# Side-chain swaps in a minibinder against a RidA family protein

The target is a RidA family protein from Gammaproteobacteria.

Target sequence: MGAEYIHVPGSGEFCKAINGCDAKRVGNHIFISGQVGVKWGKAMDDFEVLPTDEAQVRQTWLNIQTVLEAAGGSPRDIVQIEQFVVDDEDAEIPFADKVMTIFDVKRELLPDAIPTGSAMGVTHLALPGLMVEIPVEAIVTP

Starting binder sequence: MSIEELAKEIIRKVVKENPELSEKLSKGETVVINLNFEGYSVRVKVIPQTKKESLWVIRLEKGDETYVVFASLDRKTKEVKILMTFNV

Here is the predicted structure of the unmutated complex.
């Protein structure tokens, strides 16, 4: 039984460099690496960390959609998500409002995605300025 | 000299030679600077990120060698930390 490794432009080069992938598909199961609020260009150094929480959240869902489609899935196939959200007590927006924004944007962009999941606060993510990271699991159904 | 030490020297050089950089970063402006250093063609992208630190993404090219270095620079102390180094 073979596995398919998915690498999309920009993030795929980064993932290859750390011996990883944007997504891995084994049969009908798709495992998507945590997506973040980065707008990717063509190469790993061609990106923009978006300046606001809402912009990062929106881009995170768009990145999930891009990787999911490259792996042959669709929003209805999403079964599980996890939300890792930077919880800074000095932030302008309460943590709960960040979490609700994530759900609201998902409903707007990916209305057919009705997953299980959780949301939790973290002190920081891999790069300075990132506020959200969302890994996704999907199972493709005919 | 290691790629990490080259990156640190490049950051120091860019900071010294571009005094306007701090002001541009405080306004939220991403800055791209190209230079040659130790035989490498170098592209430096400086991203404001937070009020405490900037993110530096440095692509170094020499012949068939390509490296990408991610670093942070503390805006007050000027301390450079190498976050990740890639041979691509």
């Amino acid at each position: 039984m073979g596995a398919e490794y998915i690498h999309v432009p920009g993030s795929g080069e980064f993932c290859k460099a750390i011996n990883g992938c944007d997504a891995k598909r084994v049969g009908n199961h798709i495992f998507i690496s945590g997506q973040v609020g980065v707008k990717w260009g063509k190469a790993m150094d061609d990106f923009e960390v978006l300046p606001t929480d809402e912009a990062q959240v929106r881009q995170t869902w768009l990145n999930i959609q891009t990787v999911l489609e490259a792996a042959g899935g669709s929003p209805r196939d999403i079964v599980q998500i996890e939300q890792f959200v930077v919880d800074d007590e000095d932030a302008e927006i309460p943590f709960a409002d960040k979490v609700m924004t994530i759900f609201d944007v998902k409903r707007e962009l990916l209305p057919d995605a009705i997953p299980t999941g959780s949301a939790m606060g973290v002190t920081h993510l891999a790069l300075p300025g990132l506020m959200v990271e969302i890994p996704v699991e999907a199972i493709v159904t005919p | 000299m290691s790629i990490e030490e080259l990156a640190k020297e490049i950051i120091r050089k860019v900071v010294k030679e571009n005094p306007e950089l701090s002001e541009k970063l405080s306004k939220g402006e991403t800055v791209v600077i190209n230079l040659n250093f130790e035989g490498y063609s170098v592209r430096v992208k400086v991203i404001p990120q937070t009020k405490k630190e900037s993110l530096w993404v440095i692509r170094l090219e020499k012949g068939d060698e390509t490296y990408v270095v991610f670093a942070s620079l503390d805006r007050k102390t000027k301390e450079v930390k190498i976050l990740m180094t890639f041979n691509v």

All structures and binding changes here are computational predictions, and none has been measured.

## The binder's sheet and its surroundings

What happens when the binder takes K45F in strand 2 and V88I at its C-terminus? Predicted affinity is lower, so the starting sequence remains the best design so far. Binder K45 had hydrogen-bonded to the backbone of target F47, while V88 only grazed target E13, A17 and M44. The variant cannot be placed reliably on the target, and neither swap can be blamed alone.

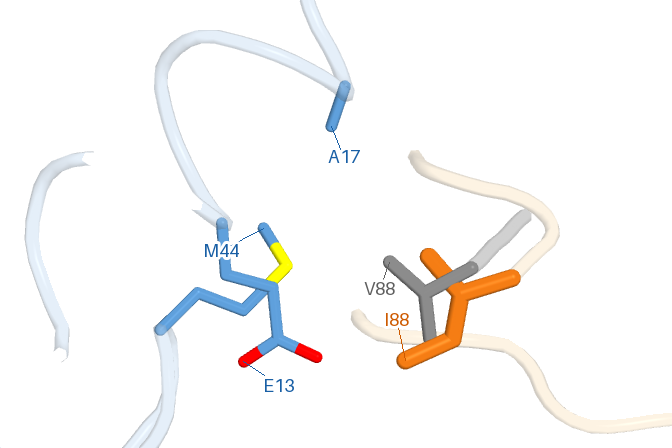
V88I beside target E13, A17 and M44, with the old side chain in gray, the new one in orange and target residues in blue. The close-ups each come from a single predicted structure, whose polar contacts are dashed; only those that persist from model to model count as bonds in the text.

How does the binder respond to E20D in helix 2 and V32K in strand 1? Predicted affinity is about the same, and neither swap is kept. Neither position has a lasting contact with the target before or after, which probably explains the tolerance. Binder K45 picks up a hydrogen bond to the backbone of target D45, without evident benefit.

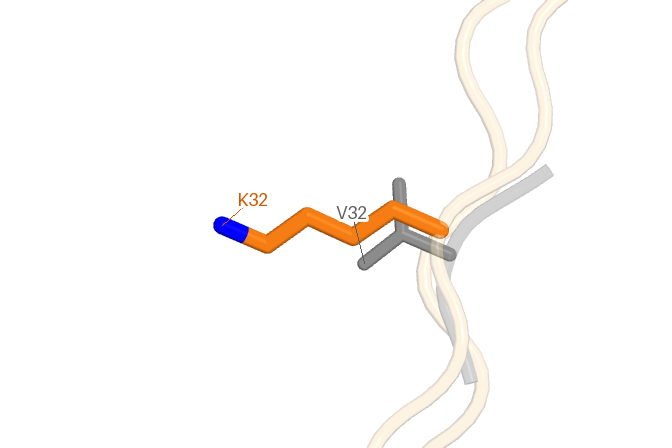
V32K, with no target residue near enough to draw.

What do E53D and L55N, both in binder strand 3, do? They are expected to leave affinity much as it is, and are set aside. Binder D53 rests against target P128, as E53 did. N55 trades leucine's hydrophobic contacts with target F47 and L127 for packing and a backbone hydrogen bond at P128, which binder T50 now touches too. The gains may offset the losses.

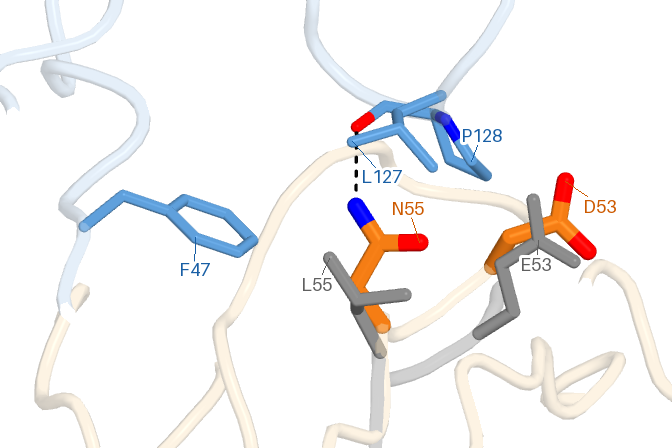
L55N and E53D near target F47, L127 and P128.

Does V46I, in binder strand 2, change anything? Predicted affinity holds level, so valine stays. Neither side chain engages the target steadily. Neighboring side chains in a strand point in opposite directions, so this one probably faces away from the interface.

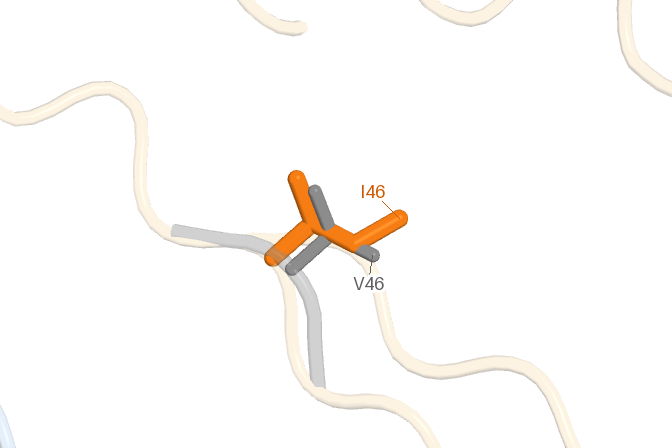
V46I, with no target residue within drawing range.

What follows from pairing L55Q in binder strand 3 with F86Y in strand 5? This step is expected to reduce affinity and is dropped. L55 had lain against target F47 and L127, and F86 against a hydrophobic patch of target F14, A17, I18 and M44. No dependable binding arrangement emerges. Both swaps add polar groups that could be costly to bury, but their effects cannot be separated.

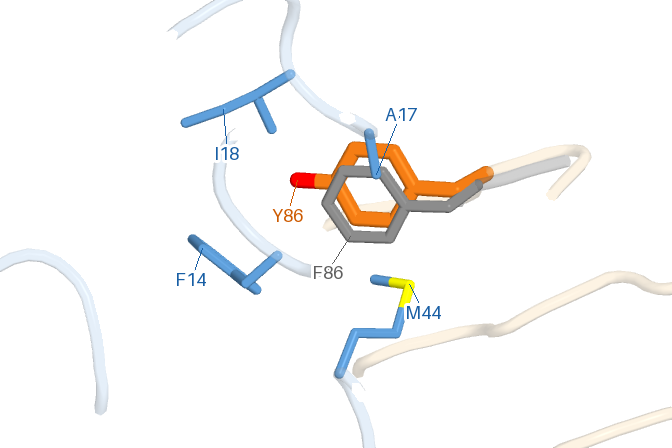
F86Y with target F14, A17, I18 and M44.

How does binder strand 2 take K45H alone? There is little change in predicted affinity, and lysine is retained. Histidine hydrogen-bonds to the target backbone at D45 instead of F47, and leans on target D45 and D46. One polar contact appears to stand in for another.

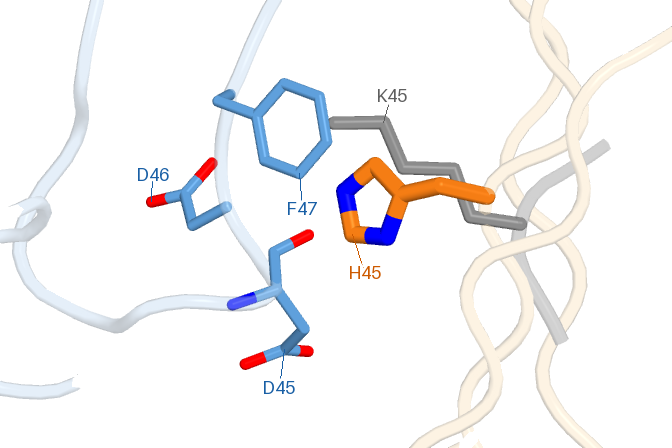
K45H next to target D45, D46 and F47.

## Around target M44, F47 and L127

What comes of F70S in binder strand 4 together with F86M in strand 5? Predicted affinity is similar, and the pair is not carried forward. F70 had touched target M44, F47 and L127, and F86 the patch around target F14. The binder now sits differently: S70 contacts target A70 and hydrogen-bonds to its backbone, while M86 meets target R25 and G72. This step therefore says little about what the original site tolerates.

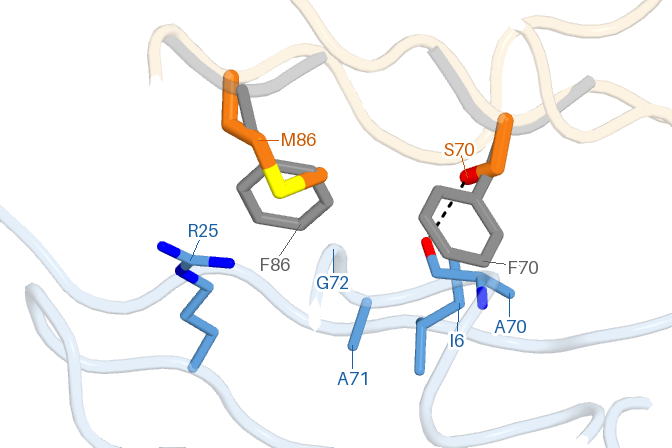
F86M and F70S near target I6, R25, A70, A71 and G72, with the old binder overlaid on the new pose.

What if the only swap in the binder is F70V? Affinity is expected to stay roughly the same, so phenylalanine remains. Of the ring's three target partners, valine merely brushes L127, and binder I47 also loses its contact with target F47. The contacts do not explain why this costs so little, but a ring seems dispensable here.

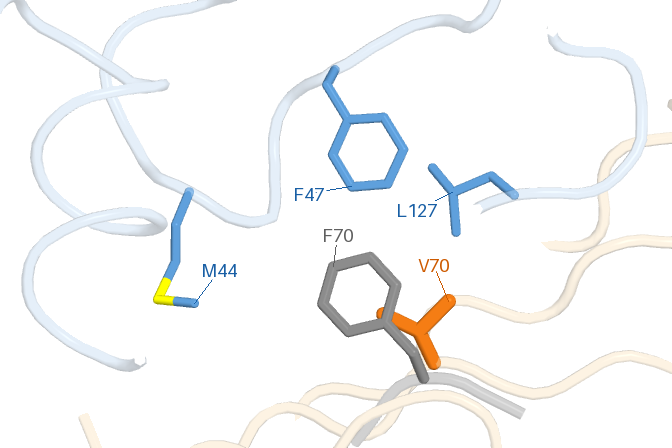
F70V with target M44, F47 and L127.

How does the binder fare with K45Y in strand 2 and F70A in strand 4? Predicted affinity is much lower, and both are discarded. The swaps replace a lysine that bonded to the target backbone and cut a hydrophobic ring down to a methyl group. Either could matter, and the modelled complex is too uncertain to show new contacts.

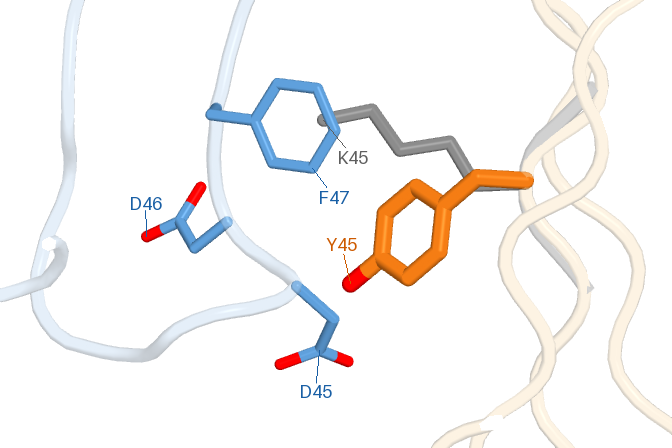
K45Y near target D45, D46 and F47, with the variant overlaid on the earlier design's pose.

And with L55Q in strand 3 and F70D in strand 4? The pair is expected to reduce affinity sharply, leaving the starting binder as the best design so far. Both original side chains touched target F47 and L127, and the variant finds no reliable placement. An amide and a carboxylate plausibly suit this hydrophobic surface poorly, particularly with acidic target D45 nearby.

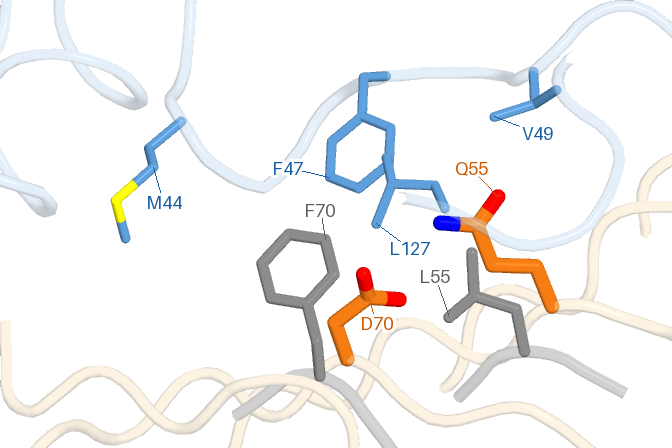
L55Q and F70D among target M44, F47, V49 and L127.

## The target's F47–V49 strand and nearby loops

What is the effect of Q49P, in the binder loop between strands 2 and 3? Predicted affinity is higher, making this the best design so far. Glutamine had touched target V49 and P128, whereas proline has no persistent contact, so its contacts do not account for the gain. Proline restricts the backbone and may hold the loop in a shape suited to binding.

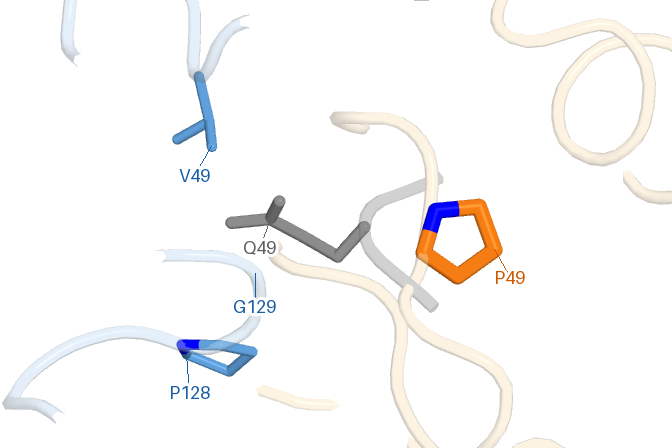
Q49P beside target V49, P128 and G129.

With P49 in place, what do L6I in binder helix 1 and I47Q in strand 2 bring? They are expected to enhance affinity greatly, and both join the best design so far. Position 6 has no steady target contact with either residue. Binder I47 had packed against target F47 and V49; Q47 hydrogen-bonds to the backbone of both and rests on target E48.

Elsewhere, binder R43 and K45 gain salt bridges to target D45 and D46 respectively, and binder P49 reaches target V49, while binder L55 and F70 let go of target L127. Glutamine's amide can both donate and accept hydrogen bonds, which suits an exposed strand backbone. That makes it the likelier cause, although this step does not isolate it.

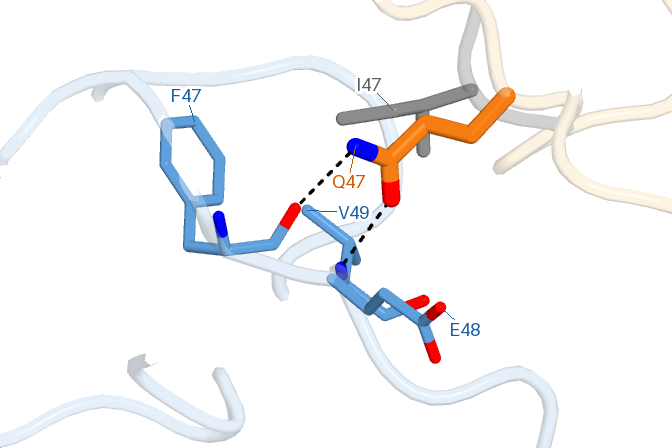
I47Q alongside target F47, E48 and V49.

From this new base, what results from Q47A in binder strand 2 and L55F in strand 3? Predicted affinity is lower, so neither is adopted. F55 spreads over target F47, V49, L127 and P128, where leucine touched only F47. Alanine, however, gives up glutamine's hydrogen bonds, and the salt bridges from binder R43 and K45 disappear. Broader hydrophobic packing apparently fails to replace those polar contacts.

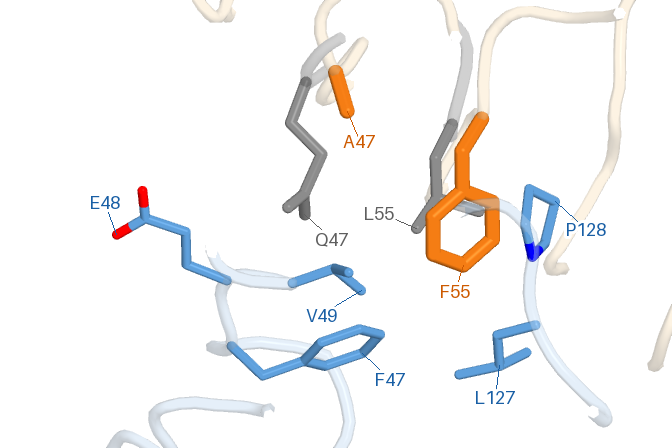
L55F and Q47A with target F47, E48, V49, L127 and P128.

What if Q47A instead accompanies I6L, restoring the leucine in binder helix 1? The step is expected to reduce affinity and is not kept. Position 6 still makes no steady contact, while A47 loses the bonds to the target strand. Binder R43 parts from target D45, and binder P49 from target V49 and P128. New contacts, including binder K51 with target D90, do not seem to compensate.

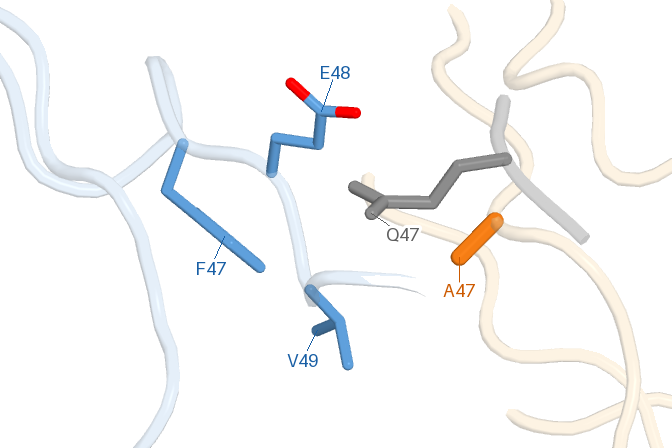
Q47A opposite target F47, E48 and V49.

## Around target P128, F14 and M44

How do P49Y in the binder's loop and M84G in strand 5 play out? Predicted affinity is far lower, and the best design so far stands. Proline had touched target V49 and P128; tyrosine lies against target L127 and P128 and hydrogen-bonds to the latter's backbone. Glycine removes methionine's contact with target F14, which binder F70 also loses, and binder Q47 no longer bonds to target F47. An uncovered F14, a more flexible strand or a looser loop could each contribute.

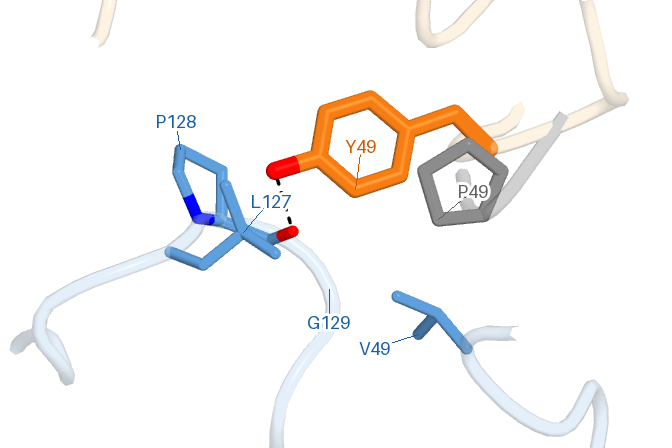
P49Y near target V49, L127, P128 and G129.

What does Q47A give when combined with V68I in binder strand 4? Lower predicted affinity results, and the swaps are left behind. Isoleucine keeps valine's contact with target M44 and adds D45, but the hydrogen bonds from binder position 47, the R43 salt bridge and the P49 packing are lost. Q47A has now accompanied a decline with three different partner swaps, which points to the missing glutamine as the shared cause.

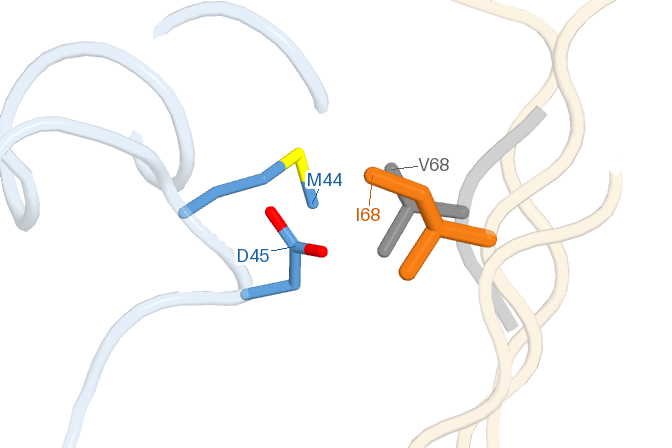
V68I beside target M44 and D45.

## The whole interface

The best design overall carries L6I, I47Q and Q49P, and its predicted affinity is far higher than that of the starting binder.

Final binder sequence: MSIEEIAKEIIRKVVKENPELSEKLSKGETVVINLNFEGYSVRVKVQPPTKKESLWVIRLEKGDETYVVFASLDRKTKEVKILMTFNV

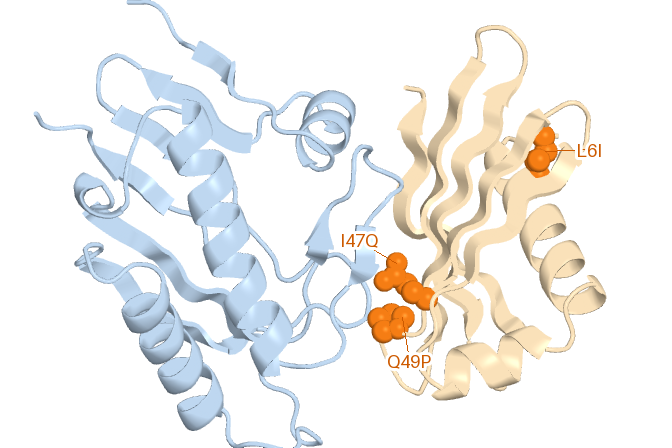
The final complex, with the target in pale blue, the binder in pale orange and the side chains changed by L6I, I47Q and Q49P as orange spheres.

The predictions favor a polar grip on the target's strand and the acidic loop before it. Glutamine at binder position 47 bonds to the backbone of target F47 and V49, with proline at binder position 49 in the adjoining loop. Positive side chains meet the target's acids: binder R43 pairs with D45, K45 with D46, and R59 with E13 and D45.

Beside these, the favored design keeps a hydrophobic face. Binder L55, V57 and F70 cover target F47, while binder V68, M84 and F86 together cover target F14, A17, I18 and M44. There is some latitude, since binder V70, H45, and N55 paired with D53 leave predicted affinity about level.

The predictions argue most consistently against alanine at binder position 47. They also disfavor designs with phenylalanine or tyrosine at 45, glutamine at 55, alanine or aspartate at 70, tyrosine at 49 or 86, or glycine at 84, although each of these appears only alongside a second swap.